User: A phenylalanine sits on a target helix, with arginines close by in the sequence. The target is a STAS domain-containing protein from a Myxococcales bacterium, possibly just one domain of it.

Target: MAEADERRYHTPIGELTHAQLRERVRVMEPGIVYFRELPGGDCDNFEAMLGIVRELGEPMGTFVVIIDLGDATRPSPALLEKLLEATRTIGIRWCAVQSTSRLMKAVVEFVLRRMLRNKPHTVHSSLEEALVEARRALAEHRSDSMPS

Starting 93-residue minibinder: DELSLEELEELADEVIEEAIELLQEILALAIEKFGDEEDIEAAEFLFEFGVEFVTAELREVIEEGENPEEVIEEIREEVLEELERIIEFIKDN

Predicted complex (target, then binder):
Amino acid sequence: MAEADERRYHTPIGELTHAQLRERVRVMEPGIVYFRELPGGDCDNFEAMLGIVRELGEPMGTFVVIIDLGDATRPSPALLEKLLEATRTIGIRWCAVQSTSRLMKAVVEFVLRRMLRNKPHTVHSSLEEALVEARRALAEHRSDSMPS
Amino acid sequence: DELSLEELEELADEVIEEAIELLQEILALAIEKFGDEEDIEAAEFLFEFGVEFVTAELREVIEEGENPEEVIEEIREEVLEELERIIEFIKDN
């Protein structure tokens, strides 16, 4: 076992290893990395999952991140600031999934627009909708970069 | 006709007060129309974070921004329009 996989994180759902955090992060398709945020996640476990997102995404070059907020609870201001920094530095675009209620989706849209007003992002009610947008964003990016 | 710092802060305070009125209406409507804990929790989250983040955004514009009056008015229009859309969503559902 790698030494990084043995590191442990205290979370509201119990003590998790780095390997268990890795189970929440995966490549959905070429160019698309998905991860599911923890309920009551803190900055340490969020940063660990971002590290895994980079490990999976950077070898693909250009990639979109899908963050699934289905398990998430109210974030701290510090966690939101880490999300802001991640959207500037990781991937070409972030797509959020909030599937639990239409009102919560609208609320997440408002909050993210205030935080990310000049940065590309979208909010979706389902993973399928987020995948459609992620594929579209990748196709646009590829098209913009081909003619020089 | 550039506004003074005090006048900019007064403009920002007006935006925040207008936003609070709409956020209170959203909370009242969510309780009345939906009544379940998830939707009430969403409205409470919006109220708390909406006030906090709009306030922080306006402060940043005043302290660091070019053309702060113009940017504040742009933020006002965006915030009020977005909050009114949430009100319409709740009323229509």

How does the binder meet it?

Advisor: Mainly through its second and third helices, which cover that residue, F110, and its neighbors. All structures and binding effects here come from computation, not measurement.

User: Binder E78, on helix 3, forms a salt bridge with target R114. Where does E78->D stand relative to the start?

Advisor: Level, by prediction. The shorter acid keeps the bridge.

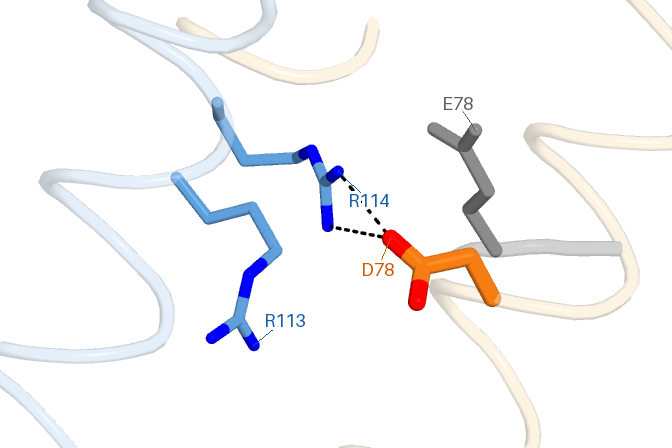
E78->D near target R113 and R114, with the old side chain gray, the new one orange and target residues blue. Dashes in these pictures mark polar contacts in a single prediction; only those that persist from model to model count as bonds in the text.

User: F53, on helix 2, rests against target L80, V111 and M115. Would F53->A be a step backward?

Advisor: No, a predicted step forward, making this the current lead. A53 touches R114 and M115, while binder F49 gains V111 and V54 gains F110. Removing the ring probably lets the helix settle better.

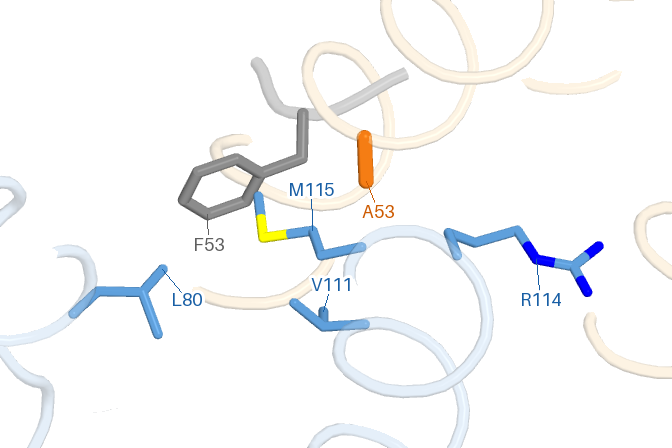
F53->A with target L80, V111, R114 and M115.

User: L46 contacts target V107 and F110, I90 contacts L103, and N93 grazes R102. Is the interaction reinforced by L46->Y/I90->K/N93->E?

Advisor: No, likely badly undermined, with no reliable binding arrangement predicted. Tyrosine may crowd the hydrophobic center, and lysine suits L103 poorly, but their effects can't be separated.

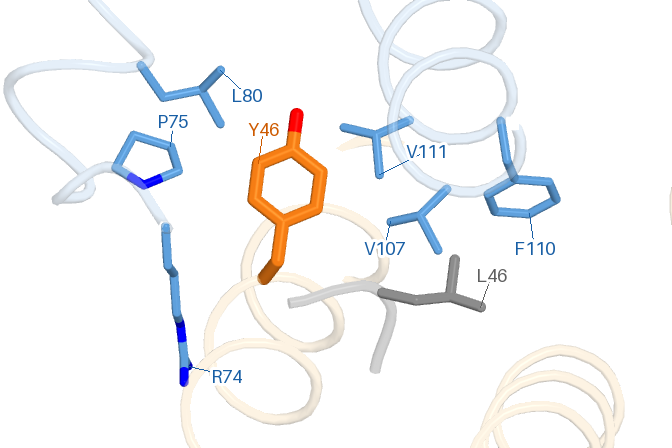
L46->Y near target V107 and F110, overlaid on the earlier pose.

User: E44 pairs with target R74, and L46 and L83 both touch F110. Should I prioritize E44->D/L46->E/L83->E?

Advisor: No, predicted binding falls sharply, and the model finds no convincing placement. Burying charges against F110 is a plausible cause, though no substitution is isolated.

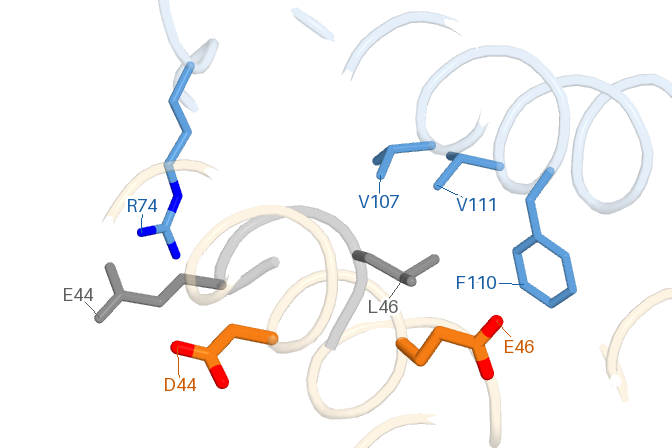
L46->E and E44->D near target R74, V107 and F110, overlaid on the earlier pose.

User: Binder E74 brushes target R117. Tell me whether E74->K affects binding.

Advisor: It doesn't appear to in the model. K74 makes no lasting target contact, suggesting a peripheral position.

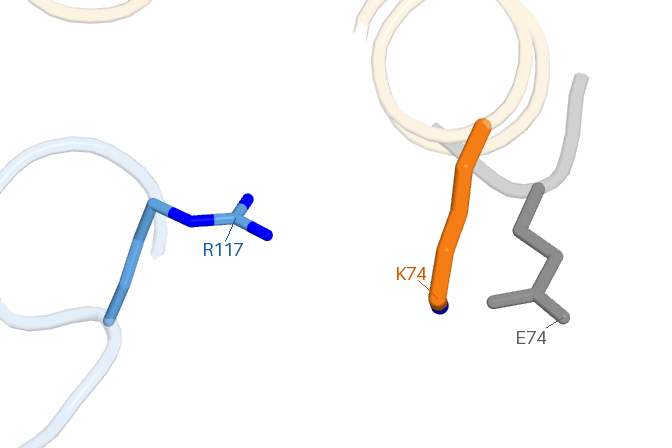
E74->K near target R117.

User: E48 pairs with target R74, F49 touches P77, L80 and V111, and E78 bridges to R114 and R117. Your best estimate for E48->D/F49->Q/E78->D?

Advisor: Binding is preserved, by this estimate. D48 keeps its bridge, Q49 retains only L80, and D78 hardly reaches R114. A new hydrogen bond from binder E82 to the F110 backbone may offset the losses.

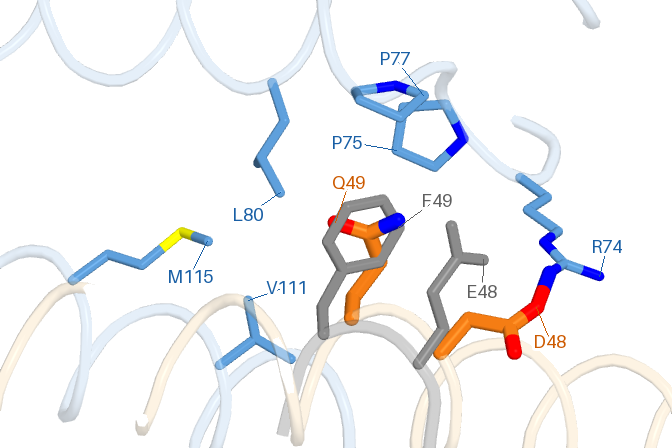
F49->Q and E48->D with target R74, P77, L80 and V111.

User: V79 lies against target F110 and R114. How does V79->I compare with the current lead?

Advisor: About level in the predictions. Isoleucine touches the same residues, so its extra carbon seems to add little.

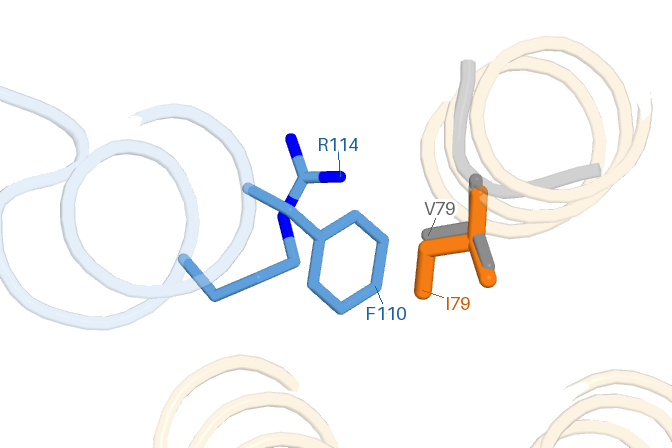
V79->I with target F110 and R114.

User: F45 covers target R74, P75 and V107. Would F45->A be a setback?

Advisor: No, more like standing still, as modelled. A45 keeps only R74, but binder F49 picks up P75, perhaps compensating.

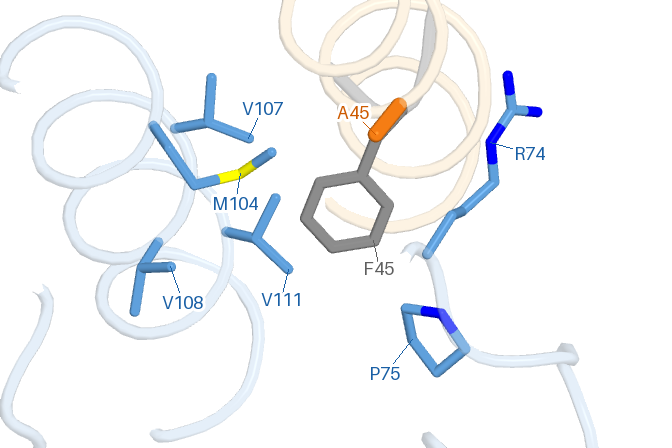
F45->A with target R74, P75 and V107.

User: I90 touches target L103. Is I90->V likely to reinforce the interaction?

Advisor: No, it is likely left as is. Valine hardly reaches L103, and binder F34 loses it too, so this edge seems to tolerate looser packing.

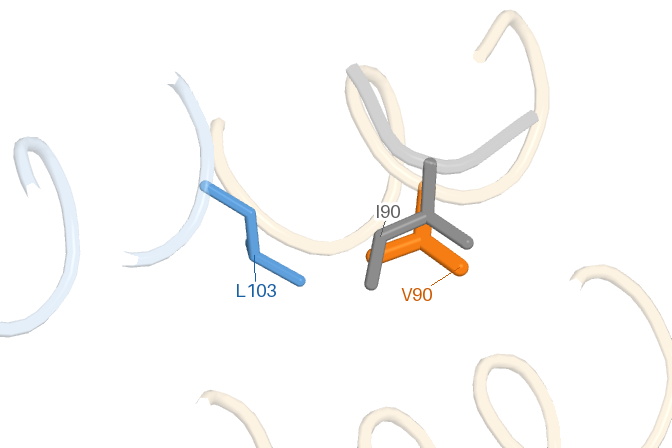
I90->V beside target L103.

User: Back to E78 and its bridges to target R114 and R117. Does E78->Y deserve priority?

Advisor: Not particularly; predicted binding is about unchanged. Tyrosine finds no stable contact, so those bridges look dispensable.

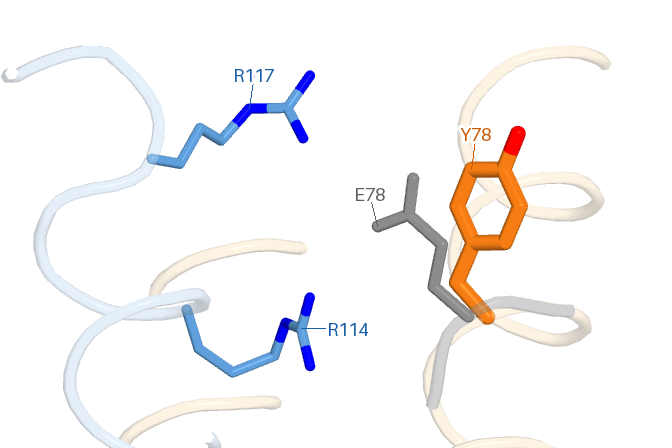
E78->Y near target R114 and R117.

User: Tell me whether F45->M, replacing the ring on target R74, P75 and V107, affects binding.

Advisor: It seems to: predicted binding improves, and this becomes the current lead. M45 keeps R74 and reaches M104, while binder F49 gains P75. Since alanine merely matches phenylalanine, a flexible hydrophobic chain may fit better than either a stub or a rigid ring.

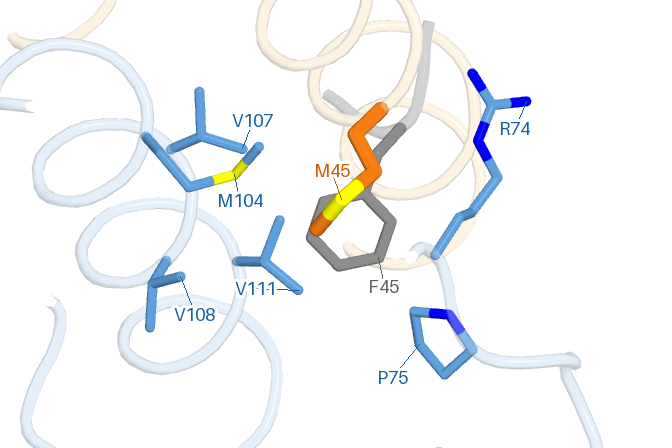
F45->M with target R74, P75, M104 and V107.

User: E57 forms salt bridges with target R114 and R117. Does E57->L strengthen, weaken or preserve binding?

Advisor: Preserves it, by this estimate. Leucine lies against both arginines, whose hydrocarbon stems may supply packing in place of charge pairing.

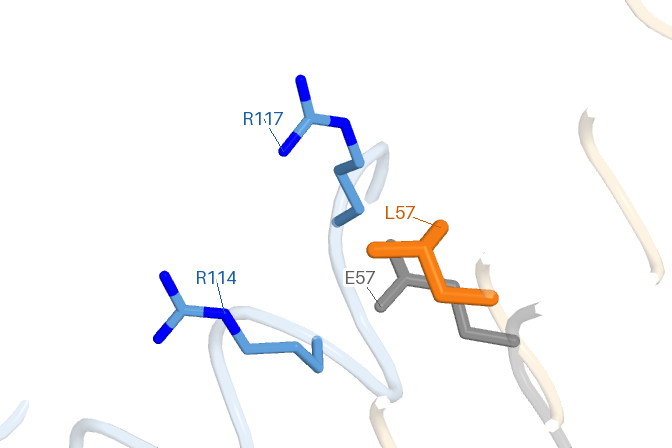
E57->L with target R114 and R117.

User: E82 touches target F110 and pairs with R113. Where does E82->D stand?

Advisor: Computed to be level with the current lead. Aspartate keeps both the ring contact and the bridge, so the shorter reach apparently suffices.

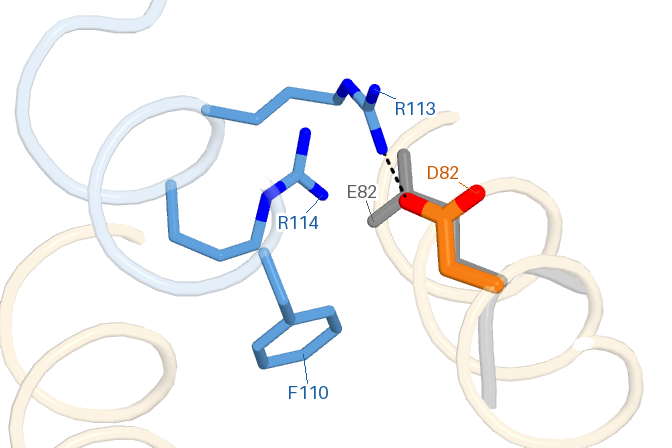
E82->D with target F110, R113 and R114.

User: In the current lead, E57 pairs with target R114 and R117, E74 with R117, and I86 touches A106. Would E57->Y/E74->R/I86->L be a step backward?

Advisor: Yes, predicted binding worsens. Y57 touches only R117, R74 of the binder makes no sustained contact, and L86 skims L103 and A106. Binder V54, E78 and V79 all lose R114, which may matter, but no single substitution can be blamed.

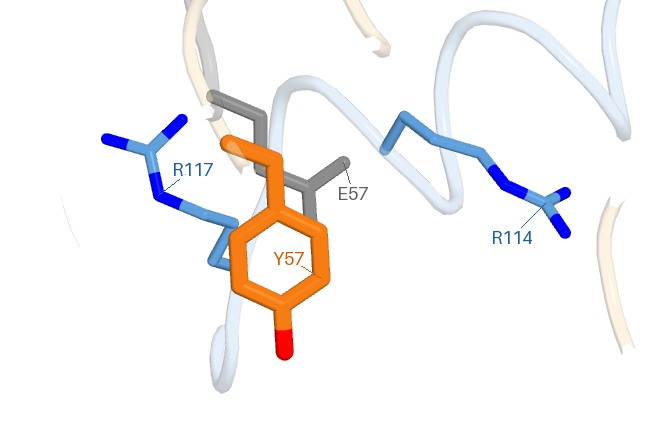
E57->Y with target R114 and R117.

User: F49 now contacts target R74, P75, L80 and V111. Would F49->N reinforce the interaction?

Advisor: No, it is likely undermined. N49 hydrogen-bonds to the P75 backbone and keeps P75, L80 and V111, but loses R74. The smaller side chain may cover this patch less well, although the earlier glutamine mutant shows a ring isn't always needed.

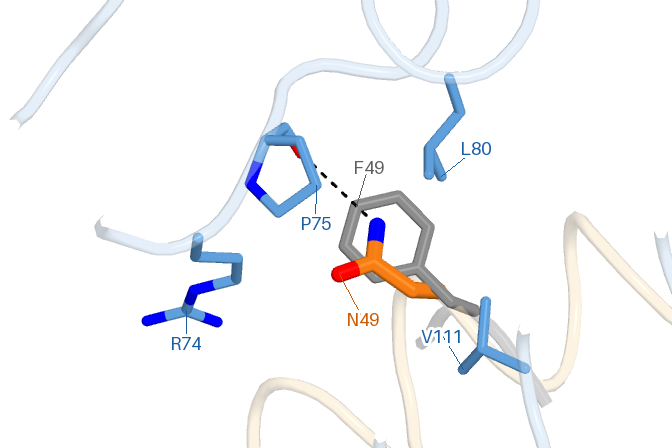
F49->N with target R74, P75, L80 and V111.

User: E48 bridges to target R74. Should I prioritize E48->I?

Advisor: No particular reason; predicted binding holds steady. Isoleucine only grazes R74, so this bridge probably contributes little.

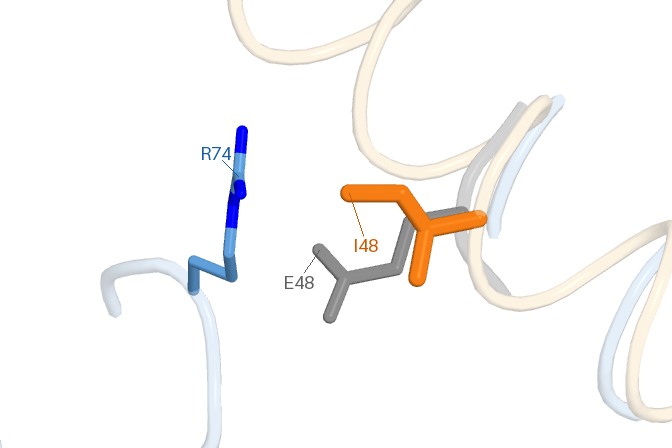
E48->I beside target R74.

User: V54 and V79 both touch target F110 and R114, and E82 meets F110 and R113. Does V54->T/V79->I/E82->D affect binding?

Advisor: It seems to: predicted binding weakens greatly. T54 and I79 lose F110, D82 keeps its bridge, and binder D39 and A42 lose L103, suggesting a shifted fit. V79->I and E82->D are each neutral alone, so either threonine or the combination may be responsible.

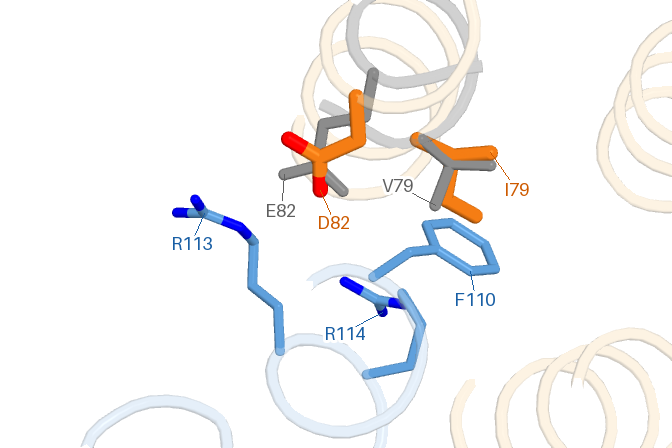
E82->D and V79->I with target F110, R113 and R114.

User: F49 touches target R74, P75, L80 and V111, E52 brushes P77, and V54 contacts F110 and R114. Your best estimate for F49->N/E52->F/V54->T?

Advisor: Binding strengthens, by this estimate, giving a new lead. N49 again hydrogen-bonds to the P75 backbone, T54 only skims F110 and R114, and F52 spreads across P77, L80, E81 and M115. Since F49->N alone hurts, the new ring may supply packing that asparagine lacks, but E52->F is never tested alone. Threonine at 54 is evidently tolerable here.

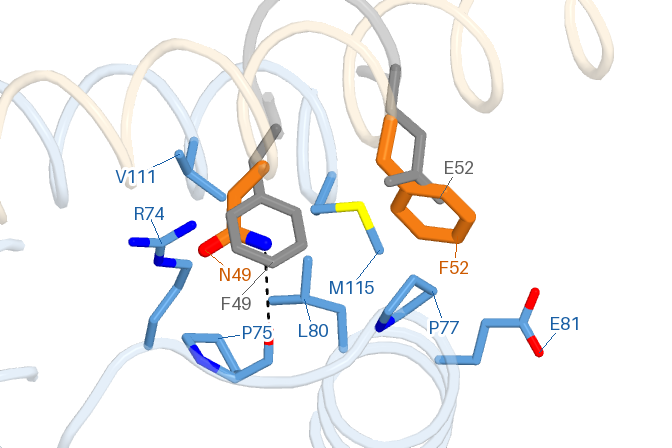
F49->N and E52->F with target P75, P77, L80, E81 and M115.

User: Which design is best overall?

Advisor: That last mutant, carrying F45->M/F49->N/E52->F/F53->A/V54->T. It is predicted to bind far better than the start, with a confidently modelled interface.

Final sequence: DELSLEELEELADEVIEEAIELLQEILALAIEKFGDEEDIEAAEMLFENGVFATTAELREVIEEGENPEEVIEEIREEVLEELERIIEFIKDN

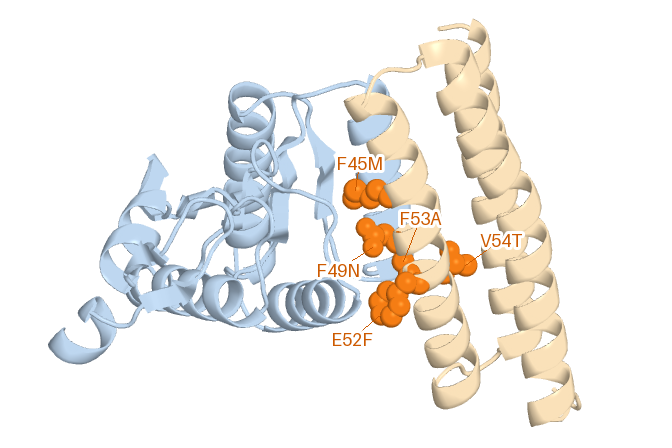
The final complex, target pale blue and binder pale orange, with side chains that differ from the start as orange spheres.

User: So what does this target want from a binder?

Advisor: The predictions favor a hydrophobic center, with binder L46, V79 and L83 around target F110, and A42, I86, F89 and I90 along L103 and A106. On helix 2 they favor flexible methionine at 45 beside target R74, and small alanine at 53 against R114 and M115. An aromatic at 52, over P77 and L80, is favored together with N49 and T54.

Binder acids complement target R74, R113, R114 and R117, but the bridges from 48, 57 and 78 each look replaceable. The predictions argue against restoring the ring at 53 or using N49 alone. Also avoid the combinations that put tyrosine or charge into the center at 46 and 83, that change 54, 79 and 82 together, or that join Y57 with R74 and L86 on the binder.